The binder covers a largely hydrophobic surface of β-strands and an adjoining loop, edged by charged and polar side chains, on DNA-directed RNA polymerase III subunit RPC8 from Eimeriidae. All structures and changes in binding described here are computed predictions, not laboratory measurements.

Target sequence, which may be one domain of the protein: MFIVSALKDTLSVQPSLQGRPLEPVLREAIALKYTNKVLRGLGLFVCLYEITEVEGAAILPATGSSRYNVCFKAVIFRPFVGEVLQGTVCESSSSGIAVDLNFFKDVKIPASNLREPKACEETATAGNIAATGFSAAADGKGPMAAAIWSWCFEGHRLTYDLGAPIRFRVTDVIFAREEAQKKFTLVASEESYVPPMVVIGEANADGLGMLSWWQ

Starting design, a 63-residue minibinder: GKKVKELLKKMREEMPNDIVGVEDLKDKGVVVFLNEDIIIFFKSYEEAYEKLEEIYKKYKKSQ

This is the structural model for those sequences.
Amino acid sequence: MFIVSALKDTLSVQPSLQGRPLEPVLREAIALKYTNKVLRGLGLFVCLYEITEVEGAAILPATGSSRYNVCFKAVIFRPFVGEVLQGTVCESSSSGIAVDLNFFKDVKIPASNLREPKACEETATAGNIAATGFSAAADGKGPMAAAIWSWCFEGHRLTYDLGAPIRFRVTDVIFAREEAQKKFTLVASEESYVPPMVVIGEANADGLGMLSWWQ
Amino acid sequence: GKKVKELLKKMREEMPNDIVGVEDLKDKGVVVFLNEDIIIFFKSYEEAYEKLEEIYKKYKKSQ
Repeated sequence: MFIVSALKDTLSVQPSLQGRPLEPVLREAIALKYTNKVLRGLGLFVCLYEITEVEGAAILPATGSSRYNVCFKAVIFRPFVGEVLQGTVCESSSSGIAVDLNFFKDVKIPASNLREPKACEETATAGNIAATGFSAAADGKGPMAAAIWSWCFEGHRLTYDLGAPIRFRVTDVIFAREEAQKKFTLVASEESYVPPMVVIGEANADGLGMLSWWQ
Repeated sequence: GKKVKELLKKMREEMPNDIVGVEDLKDKGVVVFLNEDIIIFFKSYEEAYEKLEEIYKKYKKSQ
């Protein structure tokens, strides 16, 4: 689920920082610029792995700032198709299940990717207050379920429980268009949220689904 | 925190080229990278420490 990618960038260092060791200053500059940013076509920048090269700075006499050409390696969250991951069920609706990986939350298992035979039971409250859409935030912090899914196995209903661990296989990794990604960062609105990267999963094979099913 | 960093320092000094570092993702967890091919996410420092200590003890047995 993590890869190491080589990146190159030009970073500016303010004159006030020139008395400090260069590596910590550049590490901070990289962290400030990239942490929790989705690099389109690559993945989520998680952290710096190492700085591999720093080329002599271009002198900027007008501003007093130093610019460094920096080669560095980064830890990127980019799962591959077919990879099996584990997370926590954080949302459930008639469209499917959302999974939380702690550091990344835009993981979706569509209803069509849930194991057959399956059943969906919509909650009475999902059609009332929680689904109104008027400033009635469902609560941004806890698990929420507009519907509960289950796998029907040998006369039993094995539920996909909110807050419990789930194992899934990656079927796709989808990147938003650059325009949508910029719009998201400028507008803090739940209605206009477009995930910069979405991981699509399936739980429709032996060993997939709730960890409790496979004890 | 401090326990994981101290253990990593000890492992880095005693084990050949296998441990590069740890990154704190704050309330999201911890990432440990042993090399470019082995990058592990943990929900907490406690979980990370338990796994790293297991690896370290296994290495010490093979000496």

At the start, Val20, Glu23 and Leu25 on the binder's first strand rest against target Tyr49, Cys47 and Val46, respectively. Lys28 and Phe33 on its second strand, Glu36 in the following loop, and Ile39 and Phe41 on its third strand complete the interface. Each candidate adds several mutations to the running best binder.

The K28T/K43L variant is set against the starting design, and its predicted binding is about the same. Binder Thr28 keeps the lysine's contact with target Phe103 and also reaches Asn102. In a binder loop, Leu43 settles against target Asn102, where Lys43 only grazed Asn102 and Thr88. Small contacts come and go elsewhere, and neither mutation is kept.

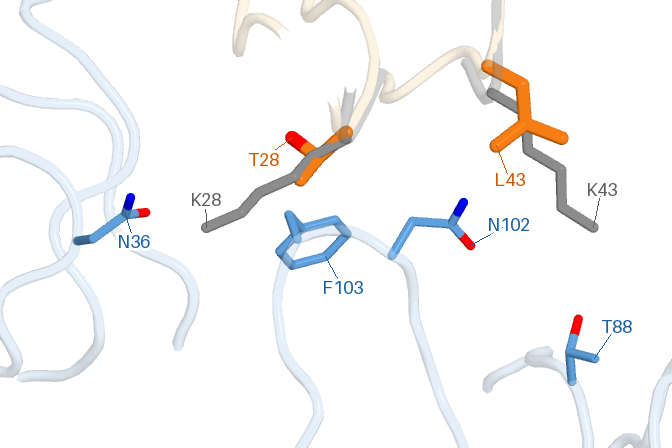
K28T and K43L near target Asn102 and Phe103, with old side chains gray, new ones orange and target residues blue. Throughout, dashed lines are the polar contacts of just the one model drawn; the text goes by what most predictions agree on, which may be fewer bonds.

The next candidate carries F33W, I39V and K43W, and the predicted verdict is a large loss. Binder Phe33 originally lies against target Tyr49 and Val75, and Ile39 against target Phe2 and Val75, while Lys43 is peripheral. The variant cannot be placed reliably on the target. Enlarging one hydrophobic side chain while shortening its neighbor may spoil their shared fit.

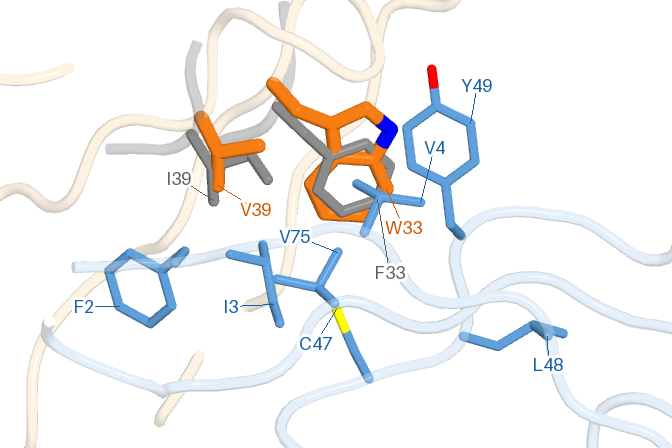
I39V and F33W beside target Phe2, Tyr49 and Val75.

Computed affinity following E23Y, N35D and K43H turns out lower. Binder Glu23 had touched target Cys47, whereas loop residues Asn35 and Lys43 made only glancing contacts. No dependable binding geometry emerges, so the cause is unresolved, although Asp35 would add negative charge to a loop already near target Glu50.

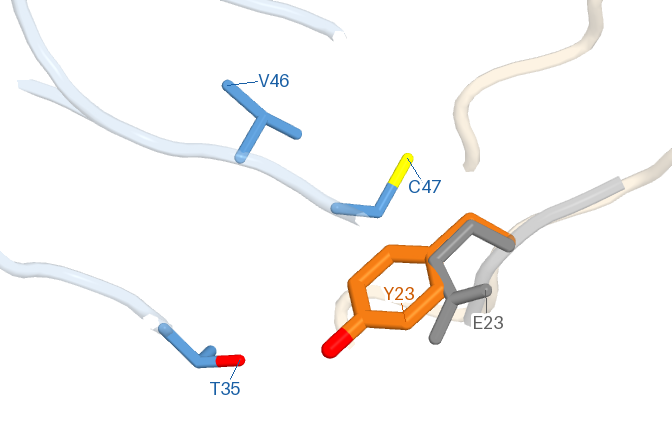
E23Y beside target Thr35, Val46 and Cys47.

Together, V20I, L25E and K28G greatly weaken predicted binding. These binder positions had met target Tyr49, Val46 and Phe103, respectively, and their new contacts are uncertain. Ile20 is a modest enlargement, but Glu25 brings a charge to a hydrophobic contact, and Gly28 removes a side chain and may loosen its strand.

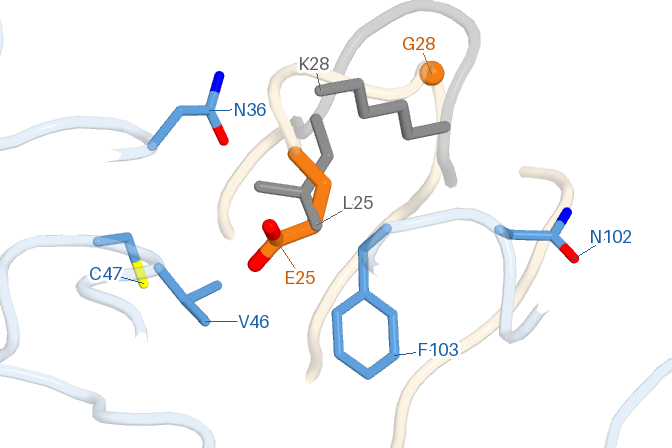
K28G and L25E, laid onto the earlier design's pose, near target Val46 and Phe103.

In the K28T/E36P variant, modelled recognition of the target is far poorer than in the running best, and no clear docking arrangement is found. Binder Glu36 had contacted target Val4, formed a salt bridge with Lys73 and made a backbone hydrogen bond to Tyr49. Proline lacks both the charge and a backbone NH. Because Thr28 was tolerated earlier, Pro36 is the likelier cause.

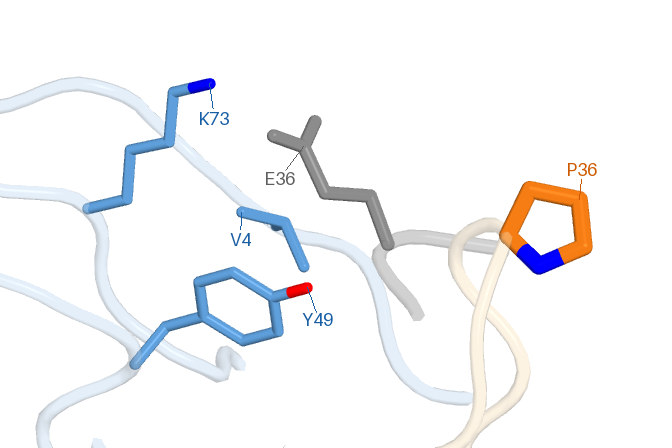
E36P, laid onto the earlier design's pose, near target Val4, Tyr49 and Lys73.

The E13K/I19H variant is compared with the running best, still the starting design, and its predicted binding is far superior. Binder loop residue Ile19 had no stable contact, but His19 hydrogen-bonds to the backbone of target Tyr49 and lies against Tyr49 and Glu50. Binder Asn35 also gains a backbone hydrogen bond to target Tyr49. Position 13, in the binder's first helix, stays out of contact. The gain therefore probably comes from a ring that can both pack and hydrogen-bond, though the two changes are not separated. Both mutations are carried forward.

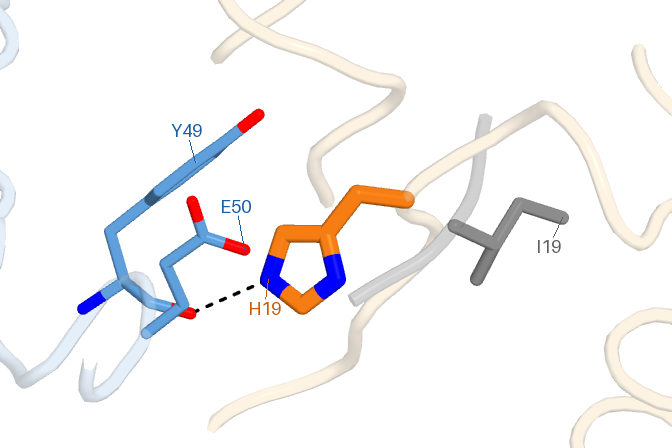
I19H beside target Tyr49 and Glu50, with the old binder laid onto the new pose.

For H19Y, K28L and V31Y, the computed verdict is a large loss. In the running best, binder His19 bonds to target Tyr49, Lys28 now hydrogen-bonds to target Asn36, and Val31 on the second strand touches target Cys47. The candidate has no trustworthy placement. Leucine cannot make the lysine's hydrogen bond, and Tyr31 may be too bulky, but the effects cannot be told apart.

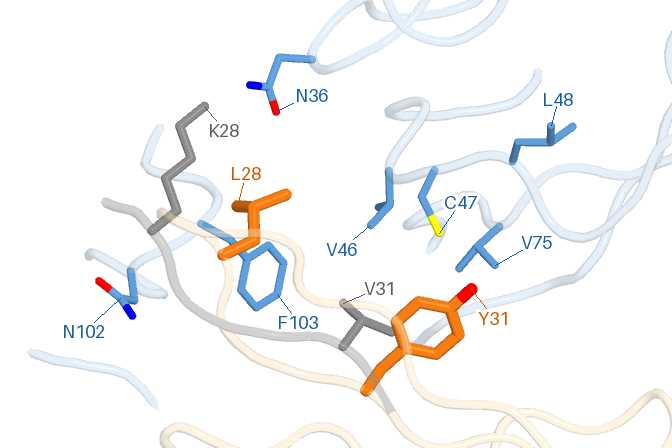
K28L and V31Y near target Asn36, Cys47 and Phe103.

Predicted affinity following V30I and I38D is essentially unchanged. These positions, on the binder's second and third strands, make no lasting contact before or after mutation, which may explain why even a new charge is tolerated. The running best stays as it is.

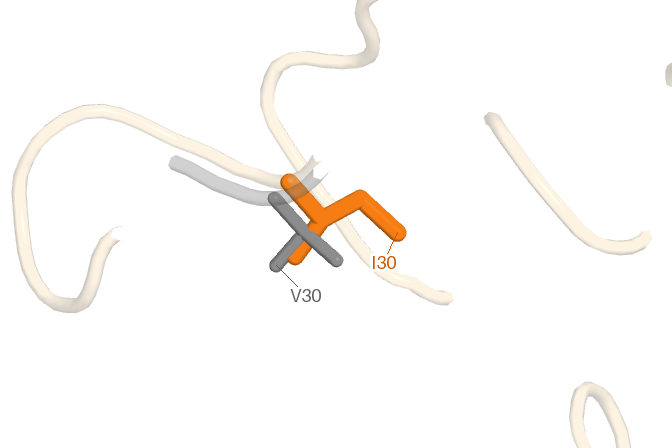
V30I, with no target residue close enough to be drawn.

The combination of E36Y, D37P and K43D is expected to weaken binding severely, and its bound geometry is undetermined. Binder Tyr36 cannot replace the salt bridge to target Lys73. Pro37 may distort the same loop, even though Asp37 had no steady partner, and Asp43 reverses the charge of a side chain that lay against target Asn102.

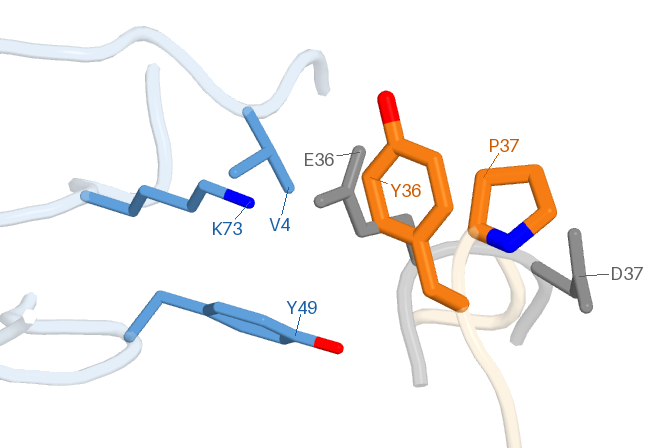
E36Y and D37P near target Val4, Tyr49 and Lys73.

In the L25K/F41V variant, predicted recognition is far poorer than in the running best. Binder Lys25 still contacts target Val46 and adds hydrogen bonds to its backbone and to target Asn36. Binder Val41 retains target Phe2 and Phe103, but both it and Lys43 lose contact with target Asn102. The new polar bonds apparently do not make up for removing an aromatic ring from between two target phenylalanines, although the charge at position 25 may carry its own cost.

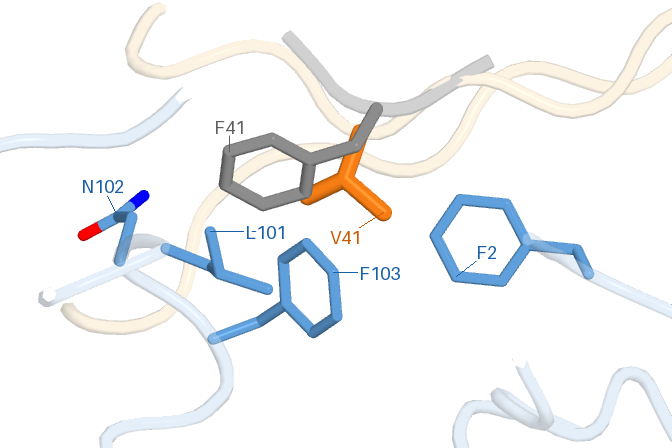
F41V among target Phe2, Leu101, Asn102 and Phe103.

The I38D/I40N/S44T variant is set against the running best, and its computed binding is superior. On the binder's third strand, Asn40 just brushes target Phe2, where Ile40 had no stable contact. Position 38 and loop position 44 remain without steady partners, and binder Asn35 loses its backbone bond to target Tyr49. The contacts do not explain the gain. All three mutations are carried forward.

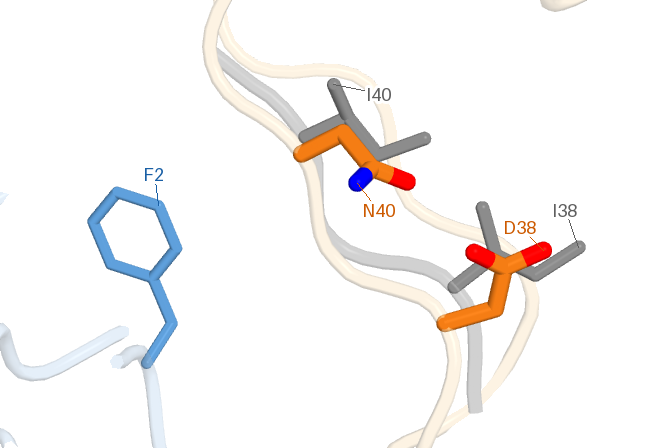
I40N and I38D, with target Phe2.

With V31L, E36W and N40E, the predicted verdict is a large loss. Binder Leu31 exchanges target Cys47 for Phe2 and Val75, and Glu40 gives up the light touch on target Phe2. Binder Trp36 keeps target Val4 and the backbone bond to Tyr49, but loses the packing against Tyr49 and the salt bridge to Lys73. Binder His19 also parts from target Glu50. The losses around position 36 are a plausible cause, though not an isolated one.

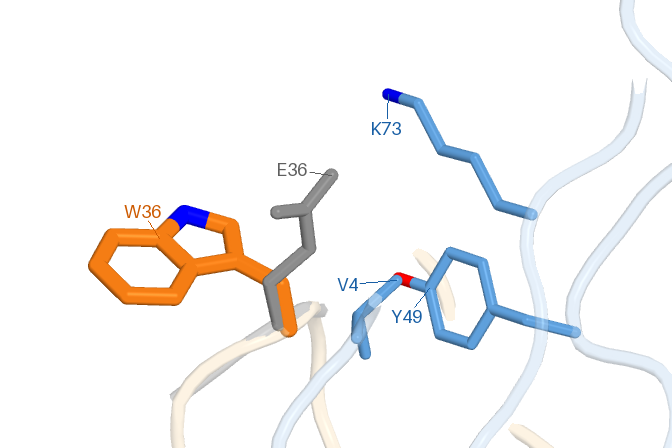
E36W beside target Val4, Tyr49 and Lys73.

Modelled affinity following H19F, I39A and K43S turns out far lower, with no reliable placement of the binder. Phe19 keeps a ring but has no polar group for the backbone of target Tyr49. Ala39 and Ser43 shorten binder side chains that had met target Phe2 and Asn102, respectively, so several contacts may suffer at once.

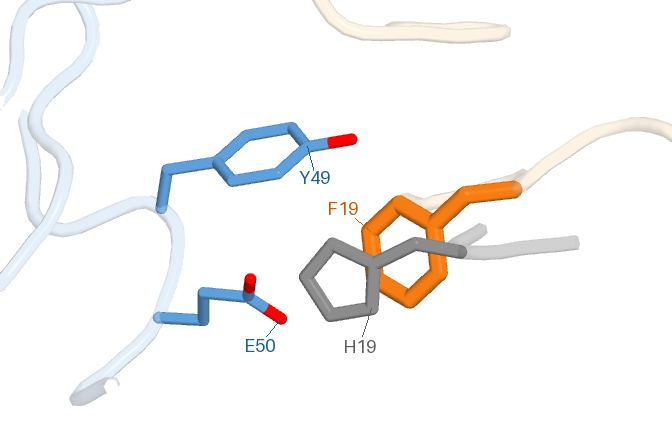
H19F beside target Tyr49 and Glu50.

H19S with K28L sharply weakens predicted binding. Binder Ser19 still touches target Tyr49, but loses the hydrogen bond to its backbone and the contact with Glu50. Binder Leu28 stays against target Phe103 without bonding to Asn36. Each position keeps some packing and loses a hydrogen bond, suggesting that packing alone is insufficient at one or both.

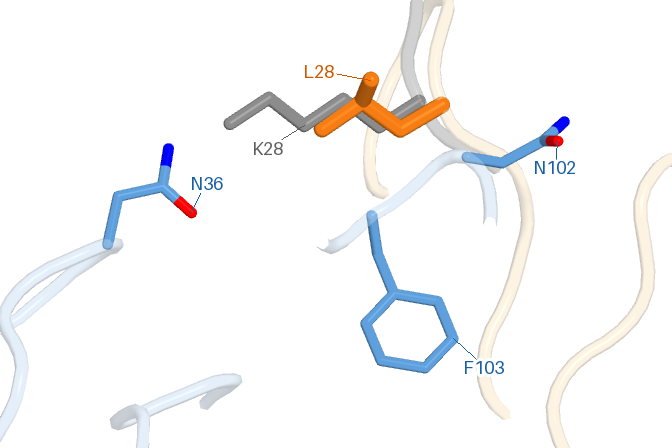
K28L near target Asn36, Asn102 and Phe103.

In the H19Y/V31I variant, computed recognition is about equal to that of the running best. Binder Tyr19 reproduces the histidine's hydrogen bond and its packing against target Tyr49 and Glu50. Binder Ile31 keeps target Cys47 and adds Phe2 and Val46, with no net benefit to the pair. A polar aromatic side chain thus seems to suit position 19, and the earlier loss involving H19Y more likely arose from K28L or V31Y. Neither mutation is kept.

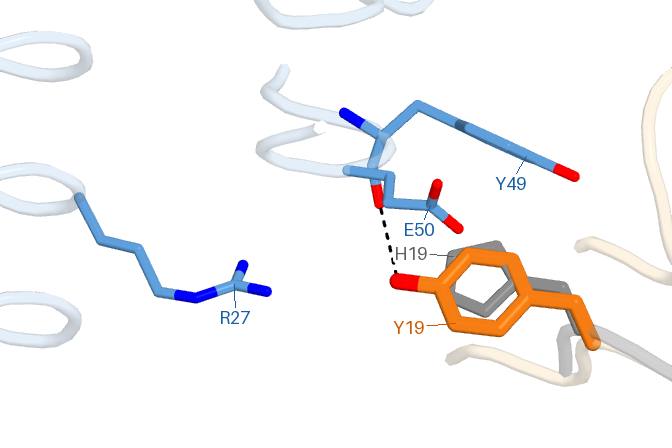
H19Y near target Arg27, Tyr49 and Glu50.

The K28G/N40I variant is compared with the running best, and its predicted binding is far inferior. Binder Gly28 loses both target Asn36 and Phe103, while Ile40 no longer grazes target Phe2. Removing the lysine is the more conspicuous change, but N40I also reverses part of an earlier favorable set of mutations and may contribute.

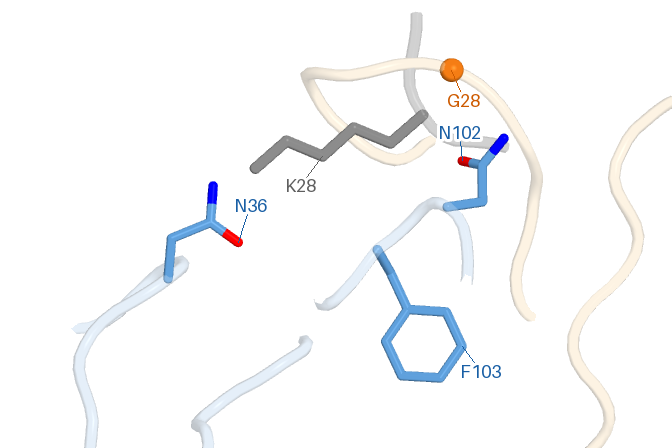
K28G near target Asn36, Asn102 and Phe103.

For E36T with N40F, the modelled verdict is a loss. Binder Thr36 preserves the packing against target Val4 and Tyr49 and the backbone hydrogen bond, but not the salt bridge to Lys73. Binder Phe40 finds no steady partner. The decline is milder than in the other candidates mutated at position 36, consistent with both charge and fit mattering there.

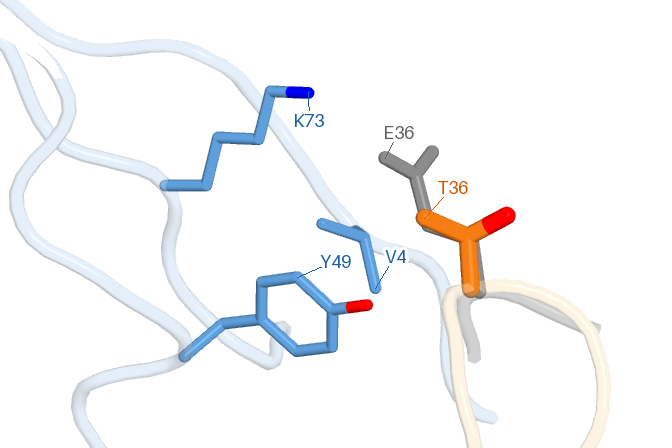
E36T beside target Val4, Tyr49 and Lys73.

Predicted affinity following E23D and K28W turns out far lower. In the running best, binder Glu23 forms a salt bridge with target Arg27; the shorter Asp23 keeps only the contact with target Cys47. Binder Trp28 lies against target Asn102 and Phe103 but loses the hydrogen bond to Asn36. Either lost polar interaction could account for the result, and both appear to benefit from a long, flexible side chain.

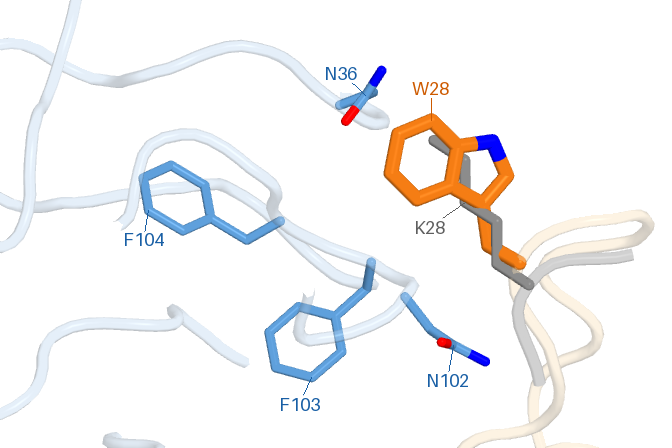
K28W near target Asn36, Asn102, Phe103 and Phe104.

The best design overall carries E13K, I19H, I38D, I40N and S44T. It is predicted to bind far better than the starting design, and its interface is modelled with confidence.

Final sequence: GKKVKELLKKMRKEMPNDHVGVEDLKDKGVVVFLNEDDINFFKTYEEAYEKLEEIYKKYKKSQ

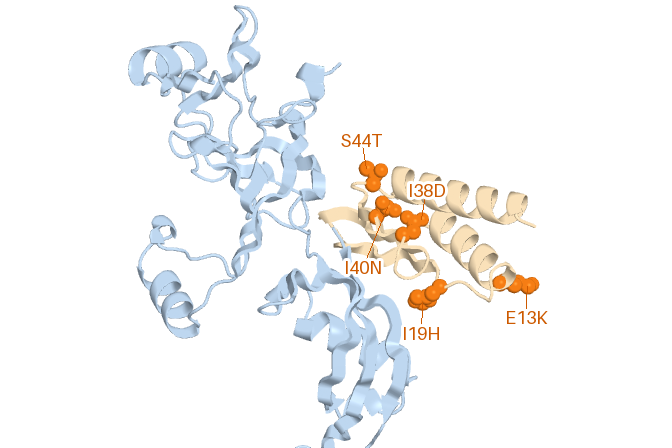
The final complex, with the target pale blue, the binder pale orange and side chains that differ from the start shown as orange spheres.

The predictions favor a binder that covers this target's hydrophobic surface and secures the edges with polar interactions, although every preference is inferred from mutations made in combination. Around target Tyr49, they favor a hydrogen-bonding ring at binder position 19, either histidine or tyrosine, and glutamate at 36, which combines a backbone bond to Tyr49 with a salt bridge to target Lys73. Long polar side chains are also preferred at binder positions 23 and 28, where glutamate reaches target Arg27 and lysine spans target Asn36 and Phe103.

The favored hydrophobic contacts are binder Leu25 on target Val46, valine or isoleucine at 31 on target Cys47, Phe33 on target Tyr49, and Ile39 and Phe41 on target Phe2, with Phe41 also covering target Asn102 and Phe103. Binder Asp38, Asn40 and Thr44 are favored as a group, for reasons the contacts do not reveal. The predictions argue against shrinking binder positions 39 or 41, placing proline in the loop at 36 and 37, putting glycine at 28, or trading the hydrogen bonds and salt bridges for hydrophobic bulk.